# Reading the interface between a minibinder and Cas2

The target is the CRISPR-associated endoribonuclease Cas2: MYVIVVYDVEQARVAKVCKYLRRYLHWVQNSAFEGEITEAQLEKLKSGLKKIVDPDCDSIYIYRLPQERYLHKEVIGQKKANLEQFLD

The starting binder has 94 residues: SEEEWRREAKRAIRELERLEEKLEEIVFEQYEKGNTDRAVEAVVILFKIEKLIEVLEEILSAGEEEKFRRLKKYVREFEKDVSEFLEKIEEENQ

In silico complex, binder last:
Amino acid sequence: MYVIVVYDVEQARVAKVCKYLRRYLHWVQNSAFEGEITEAQLEKLKSGLKKIVDPDCDSIYIYRLPQERYLHKEVIGQKKANLEQFLD
Amino acid sequence: SEEEWRREAKRAIRELERLEEKLEEIVFEQYEKGNTDRAVEAVVILFKIEKLIEVLEEILSAGEEEKFRRLKKYVREFEKDVSEFLEKIEEENQ
């Protein structure tokens, strides 16, 4: 399956997240990775990322393609956004 | 007033949801065409839209007018940036 991973992770943990994502996926731009993986690889990826992230302030979204006629999304970490993320 | 800023916030959420639907279609379309870089760009925008909607919904729920006023310029500029992305995709499809 093809996946796209986008994340917003604090600087203290971002290097570990990137190192782990590189085991399975290709970096394409700041905070985004993509590639073809198996279901088993996706489960390992999710398990490892859960050990790295701080669920109170980090967010990792995993989008799966193709999925019938809609974009399947999974979230690791914080779903809720912080106003300061958008302000100068 | 009080009802005006809430109407503006709700309108912004509706517009962001409309843009979200368009971008989801673009992700699928660009992926099928083999344009994975454009599919990734669309997904990055979707991520930002979903986060922005969550903030706006919380501001409305908590009645935080001043937080909305601080965010309003960002939302307008973001909507413009998304519209420019959509126009770029249209031009490339010609």
């Amino acid at each position: 399956m093809y996946v796209i991973v986008v994340y917003d992770v604090e600087q203290a943990r971002v290097a570990k997240v990137c190192k782990y994502l590189r085991r399975y996926l290709h970096w394409v731009q700041n905070s985004a990775f993509e590639g073809e993986i198996t279901e088993a690889q996706l489960e390992k990826l999710k398990s490892g990322l859960k050990k790295i992230v701080d669920p109170d302030c980090d967010s990792i979204y995993i989008y799966r393609l193709p999925q019938e006629r809609y974009l399947h999304k999974e979230v690791i970490g914080q779903k809720k956004a912080n106003l300061e993320q958008f302000l100068d | 007033s009080e009802e005006e800023w809430r109407r503006e916030a709700k309108r912004a959420i509706r517009e962001l949801e409309r843009l979200e639907e368009k971008l989801e279609e673009i992700v699928f379309e660009q992926y099928e065409k083999g344009n994975t870089d454009r599919a990734v760009e669309a997904v990055v925008i979707l991520f930002k839209i979903e986060k922005l909607i969550e903030v706006l919904e919380e501001i409305l729920s908590a009645g935080e007018e001043e937080k909305f006023r601080r965010l309003k310029k960002y939302v307008r500029e973001f909507e413009k940036d998304v519209s420019e992305f959509l126009e770029k995709i249209e031009e490339e499809n010609q």

The binder's first two helices lie across target strands bearing Y2, I4, V6, Y61 and Y63. Its second and third helices meet a target helix bearing L83, F86 and L87. Below, residues are the binder's unless marked as the target's.

All structures here are computed, so read every effect on binding as a prediction.

## Round 1

Problem: Are F28Y, F47Y and Y74F bad news for the starting design?

Solution: Neither good nor bad, the prediction says. Y28 reaches target R69, Y47 hydrogen-bonds to target D8 but leaves target Y7, and F74 still rests on target F86. Each swap keeps an aromatic ring, which may explain the tolerance. The start remains the current lead.

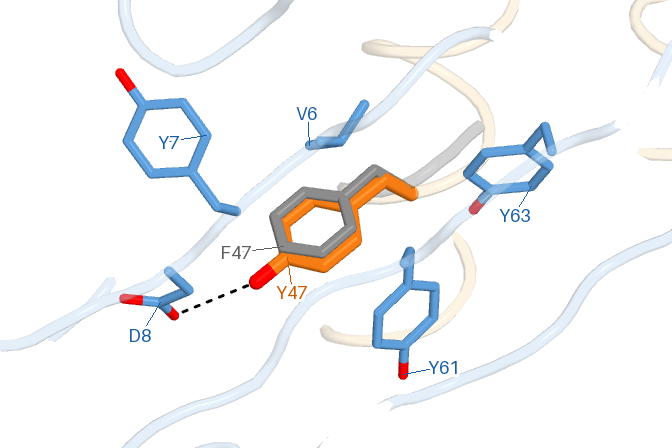
F47Y near target V6, D8 and Y61, with the old side chain gray, the new orange and target residues blue. These views use one predicted model apiece and draw its polar contacts as dashes; the text counts only contacts that most of the models share.

## Round 2

Problem: Do F47M, E50V and L71I hurt binding?

Solution: Yes, predicted binding suffers, and they are dropped. M47 loses touch with target D8, and V50 gives up the salt bridge and packing with target K73. I71 keeps the same partners. Thinner coverage of the target's strands may be the cost.

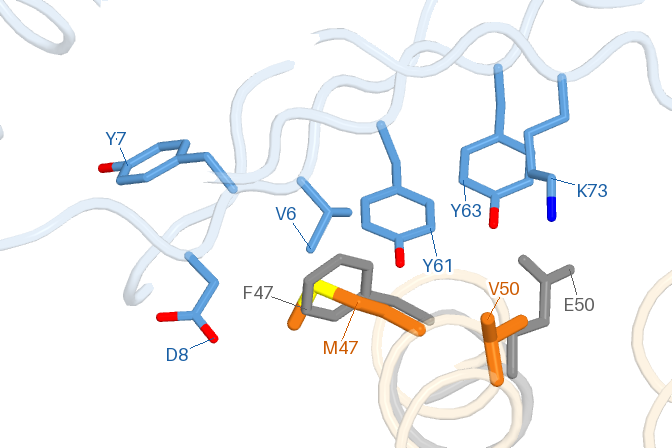
F47M and E50V near target D8, Y61 and K73.

## Round 3

Problem: How would binding shift with A39F, E41R and Y74A?

Solution: It would likely weaken sharply, and no reliable complex emerges. A39 only grazes target I4, yet there may be no room for a ring. Y74A also removes the ring lying against target F86. The lead stands.

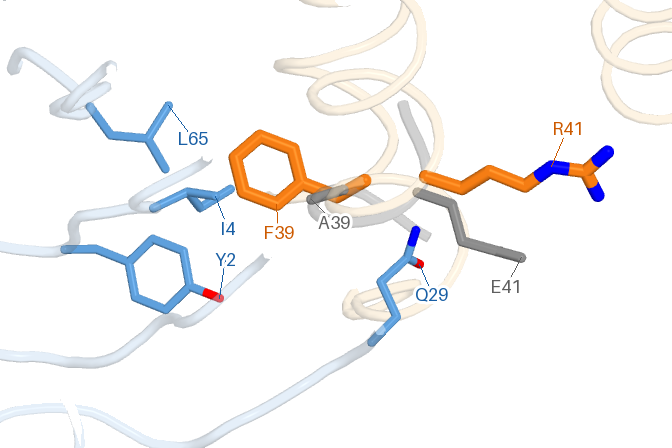
A39F and E41R near target I4 and Q29.

## Round 4

Problem: What would you anticipate from K51Y with L52I?

Solution: A steep predicted decline, with the binder's placement uncertain. In the lead, which we keep, K51 hydrogen-bonds to target S59 and the backbone of target Q78, while L52 touches target F86. A rigid tyrosine probably cannot copy lysine's flexible reach, though L52I could also contribute.

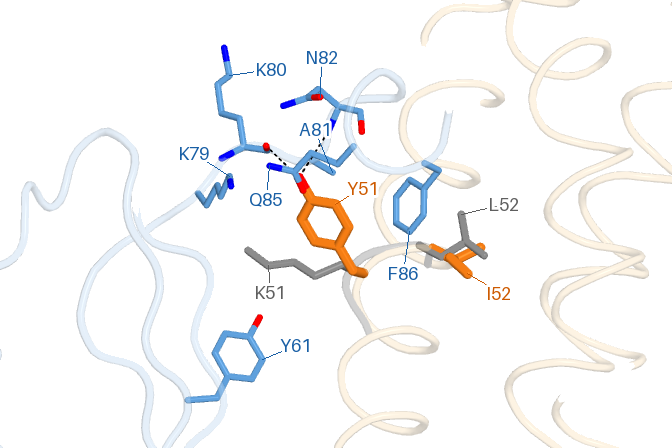
K51Y and L52I near target Y61, A81 and F86.

## Round 5

Problem: Do F28I, Y31K and T36R make a gain-of-binding variant?

Solution: Yes, it gains predicted binding and becomes the current lead. F28 barely reached the target, whereas I28 nestles against target L65, R69 and Y70. K31 and R36 retain packing on target Y2 and form salt bridges, both with target E36 and R36 also with target E34. Long basic side chains seem well suited to an aromatic ring flanked by acids, but the credit belongs to the trio.

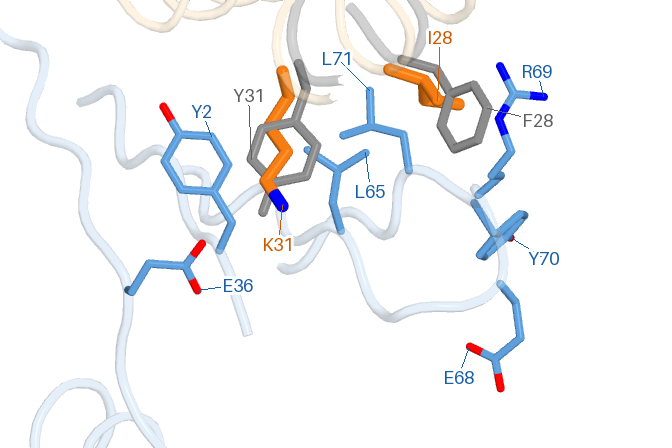
Y31K and F28I near target Y2, E36, L65 and R69.

## Round 6

Problem: Would A39M, F47L and E50K give the target a stronger partner?

Solution: No, a far weaker one is predicted, with no dependable pose. K50 puts a positive charge where E50 paired with target K73, L47 removes the ring over target V6 and Y61, and position 39 grows again. Any of these could be responsible, and none is kept.

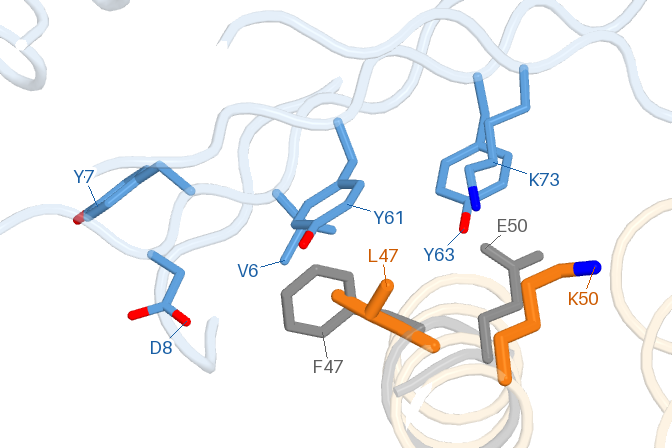
F47L and E50K near target V6, Y61 and K73.

## Round 7

Problem: Is the combination of R36K, V43A and V55L bad news?

Solution: It is neutral in the model, so the lead holds. K36 loses arginine's salt bridges to target E34 and E36. Meanwhile A43 still touches target I4 and Y63, V44 meets target V6, and L55 adds target L83. Packing gains may offset the lost charge pairs.

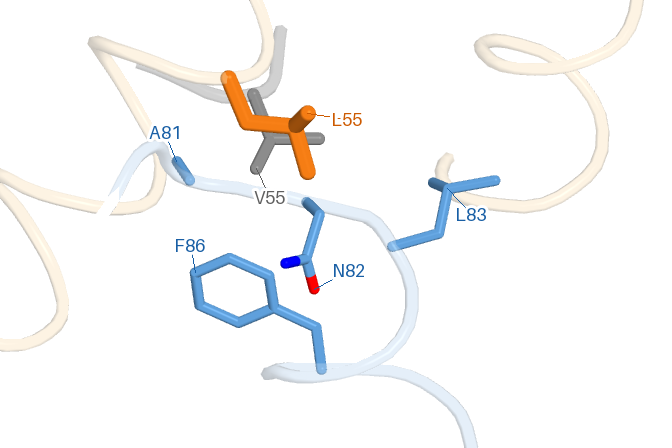
V55L near target A81, L83 and F86.

## Round 8

Problem: Does binding suffer with E24D and L71M?

Solution: Yes, heavily by prediction, and the binder finds no convincing pose. D24 may be too short to reach target L71 as E24 does. The binder's own L71, against target L83 and F86, becomes a more flexible methionine. These modest changes do not readily explain so large a drop, and both are discarded.

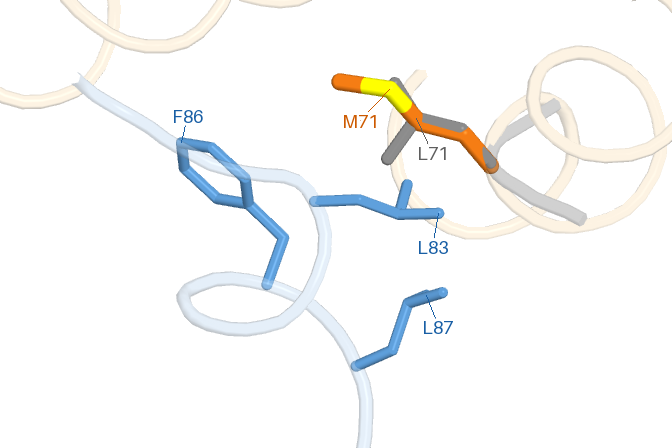
L71M overlaid on the lead's pose near target L83, F86 and L87.

## Round 9

Problem: Which way would F47W and E50M move binding?

Solution: It would probably not shift, so the lead stays. W47 covers target V6, D8 and Y61 as phenylalanine did. M50 loses the salt bridge but lies against target Y61 and K73, suggesting that a long neutral side chain can serve here.

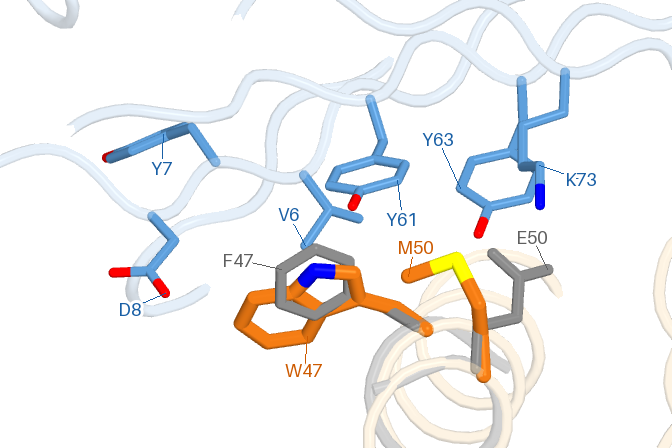
F47W and E50M near target V6, Y61 and K73.

## Round 10

Problem: If you tried F47Y, K48E and E58D, what would you expect?

Solution: A large computed decline, without a trustworthy complex. Y47 was tolerated in round 1, so suspicion shifts toward the others. K48 and E58 only brush target F86 and A81, respectively, leaving the contacts with little to say, although K48E does reverse a charge. We retain the lead.

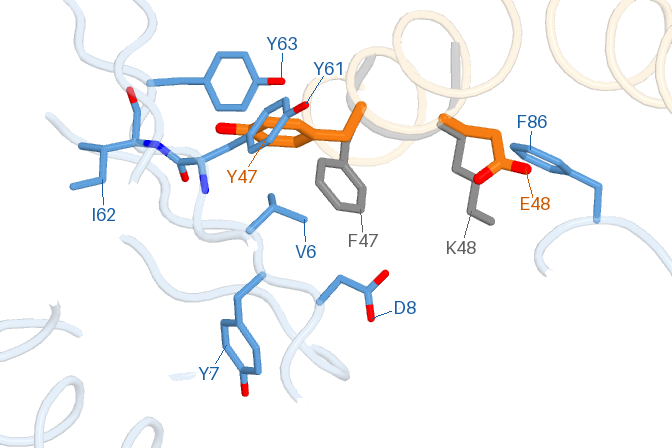
F47Y and K48E overlaid on the lead's pose near target D8, Y61 and F86.

## Round 11

Problem: Should V43A with V55A count as a gain in binding?

Solution: Yes, a predicted gain, making this the current lead. A43 keeps target I4 and Y63, while A55 withdraws to light contact around target A81 and F86. Elsewhere, V44 meets target V6 and E25 forms a salt bridge with target R69. Smaller side chains may let the helices settle differently, helping their neighbors.

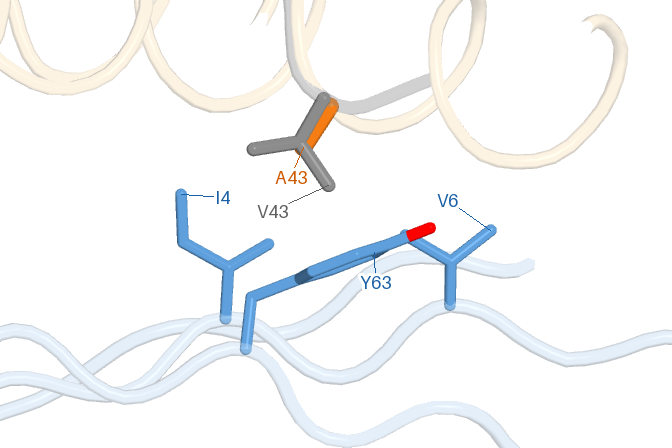
V43A near target I4, V6 and Y63.

## Round 12

Problem: Do K31W, L46Y and K67W make a stronger partner than the current lead?

Solution: No, a much weaker one in the model, and they are set aside. Y46 adds contact with target L71 and W67 with target L87. However, W31 forfeits the salt bridge to target E36, and E25 and E32 lose contacts with target R69. The added bulk may disturb the first helix's fit.

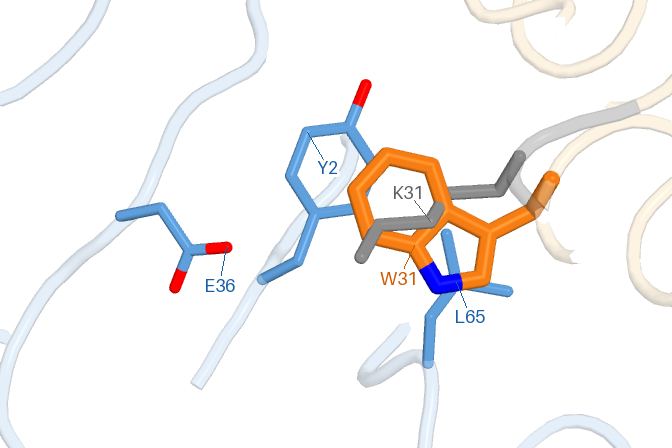
K31W near target Y2, E36 and L65.

## Round 13

Problem: May I ask whether E41Y, E54F and L71E are bad news?

Solution: Yes, very bad news for predicted binding, and the pose becomes unreliable. E71 brings a charge to where leucine met the hydrophobic target F86 and L87, a plausible penalty. The new rings near target Q29 and K80 may also interfere. The lead is unchanged.

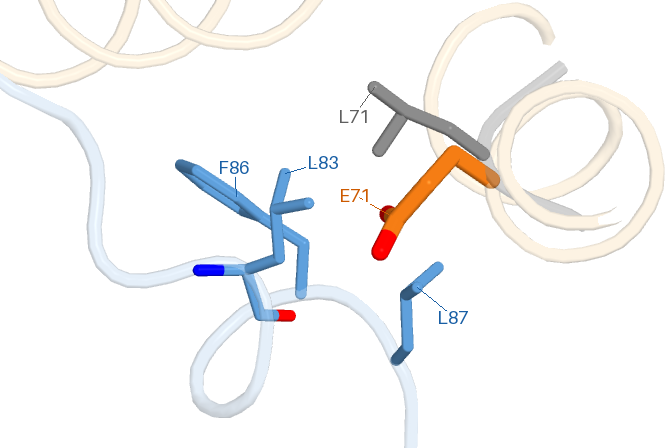
L71E overlaid on the lead's pose near target L83, F86 and L87.

## Round 14

Problem: Would E29D, R36Q and K51Y harm binding?

Solution: Yes, predicted binding falls steeply, leaving no credible pose, and the lead stays. E29 only skims target R69, but Q36 cannot form arginine's salt bridges with target E34 and E36. Both variants containing K51Y have now fared poorly, suggesting that lysine's hydrogen bonds matter, though that swap never comes alone.

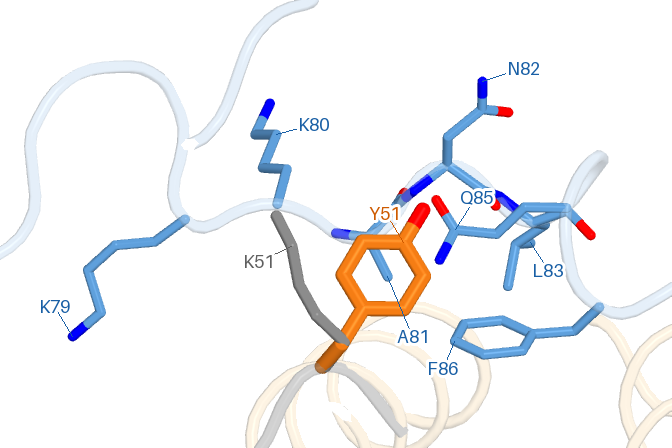
K51Y overlaid on the lead's pose near target K80, A81 and F86.

## Round 15

Problem: How would binding respond to E50Q, E54G and L71F?

Solution: It would probably strengthen, and this becomes the current lead. Q50 gives up the salt bridge with target K73 but still packs there, keeps a hydrogen bond to target Y63 and adds target Y61. F71 lies against target L83 and F86, a natural setting for a ring. G54 largely releases target K80, perhaps making room for K51's new backbone hydrogen bond with target A81.

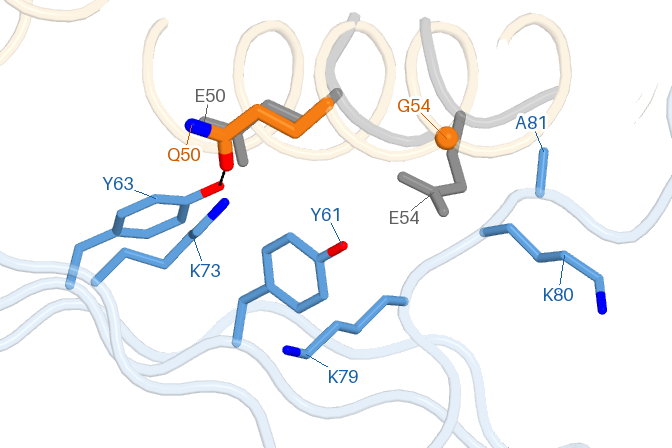
E50Q and E54G near target Y61, Y63, K73 and K80.

## Round 16

Problem: What outcome would you anticipate for K10R, E24I and E58D?

Solution: Essentially no predicted change, so none is adopted. Position 10 makes no lasting target contact, I24 still touches target L71, and D58 preserves the salt bridge with target K80. That tolerance points tentatively to K48E as the trouble in round 10.

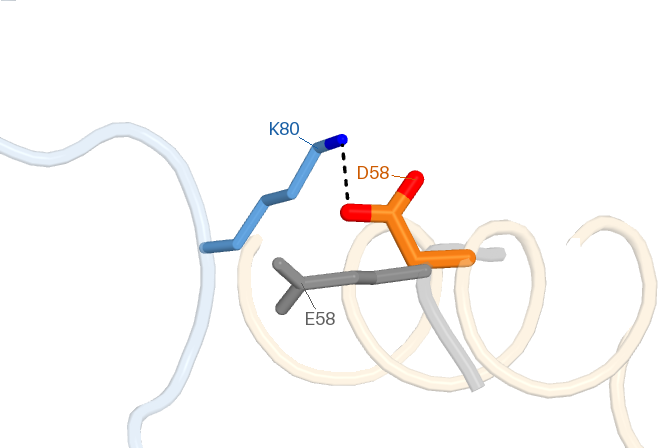
E58D near target K80.

## Round 17

Problem: Is a variant with E29V, A62K and R76E a gain for binding?

Solution: No, computed binding is neutral, and the lead stands. V29 loses a faint touch on target R69, as do not only its neighbors E25 and E32 but their firmer contacts there. Positions 62 and 76 have no steady target partner, which probably explains their tolerance.

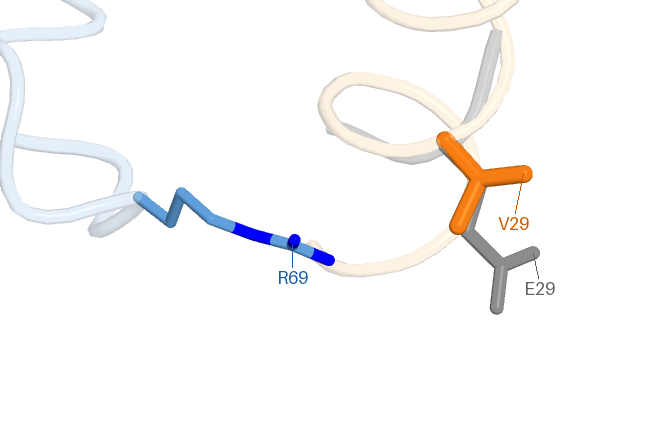
E29V near target R69.

## What Cas2 wants from a binder

The best design comes from round 15 and carries F28I, Y31K, T36R, V43A, E50Q, E54G, V55A and L71F. Its modeled interface is confident, and its predicted binding is far better than the start's.

Its sequence is: SEEEWRREAKRAIRELERLEEKLEEIVIEQKEKGNRDRAVEAAVILFKIQKLIGALEEILSAGEEEKFRRFKKYVREFEKDVSEFLEKIEEENQ

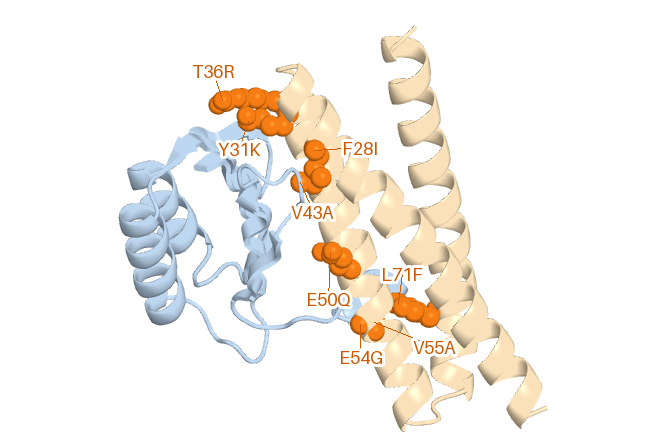
The whole final complex, with the target pale blue, the binder pale orange and side chains that differ from the start as orange spheres.

Since swaps come in groups, preferences at single positions are inferences. The predictions favor long basic side chains at 31 and 36, beside target Y2, E34 and E36, and isoleucine at 28 against target L65, R69 and Y70.

Over the target's strands, they favor compact residues at 39, 40, 43 and 44, an aromatic ring at 47, and glutamine at 50, where a negative charge appears dispensable. Lysine at 51 supplies hydrogen bonds, with small residues nearby at 54 and 55. Against target L83 and F86, they favor hydrophobic packing from L52, F71 and Y74.

The predictions discourage combinations that enlarge 39, replace K51 with tyrosine, put a charge at 71, reverse the charge at 48 or 50, strip the ring from 47 or 74, or add bulky rings at 31, 46 and 67 together.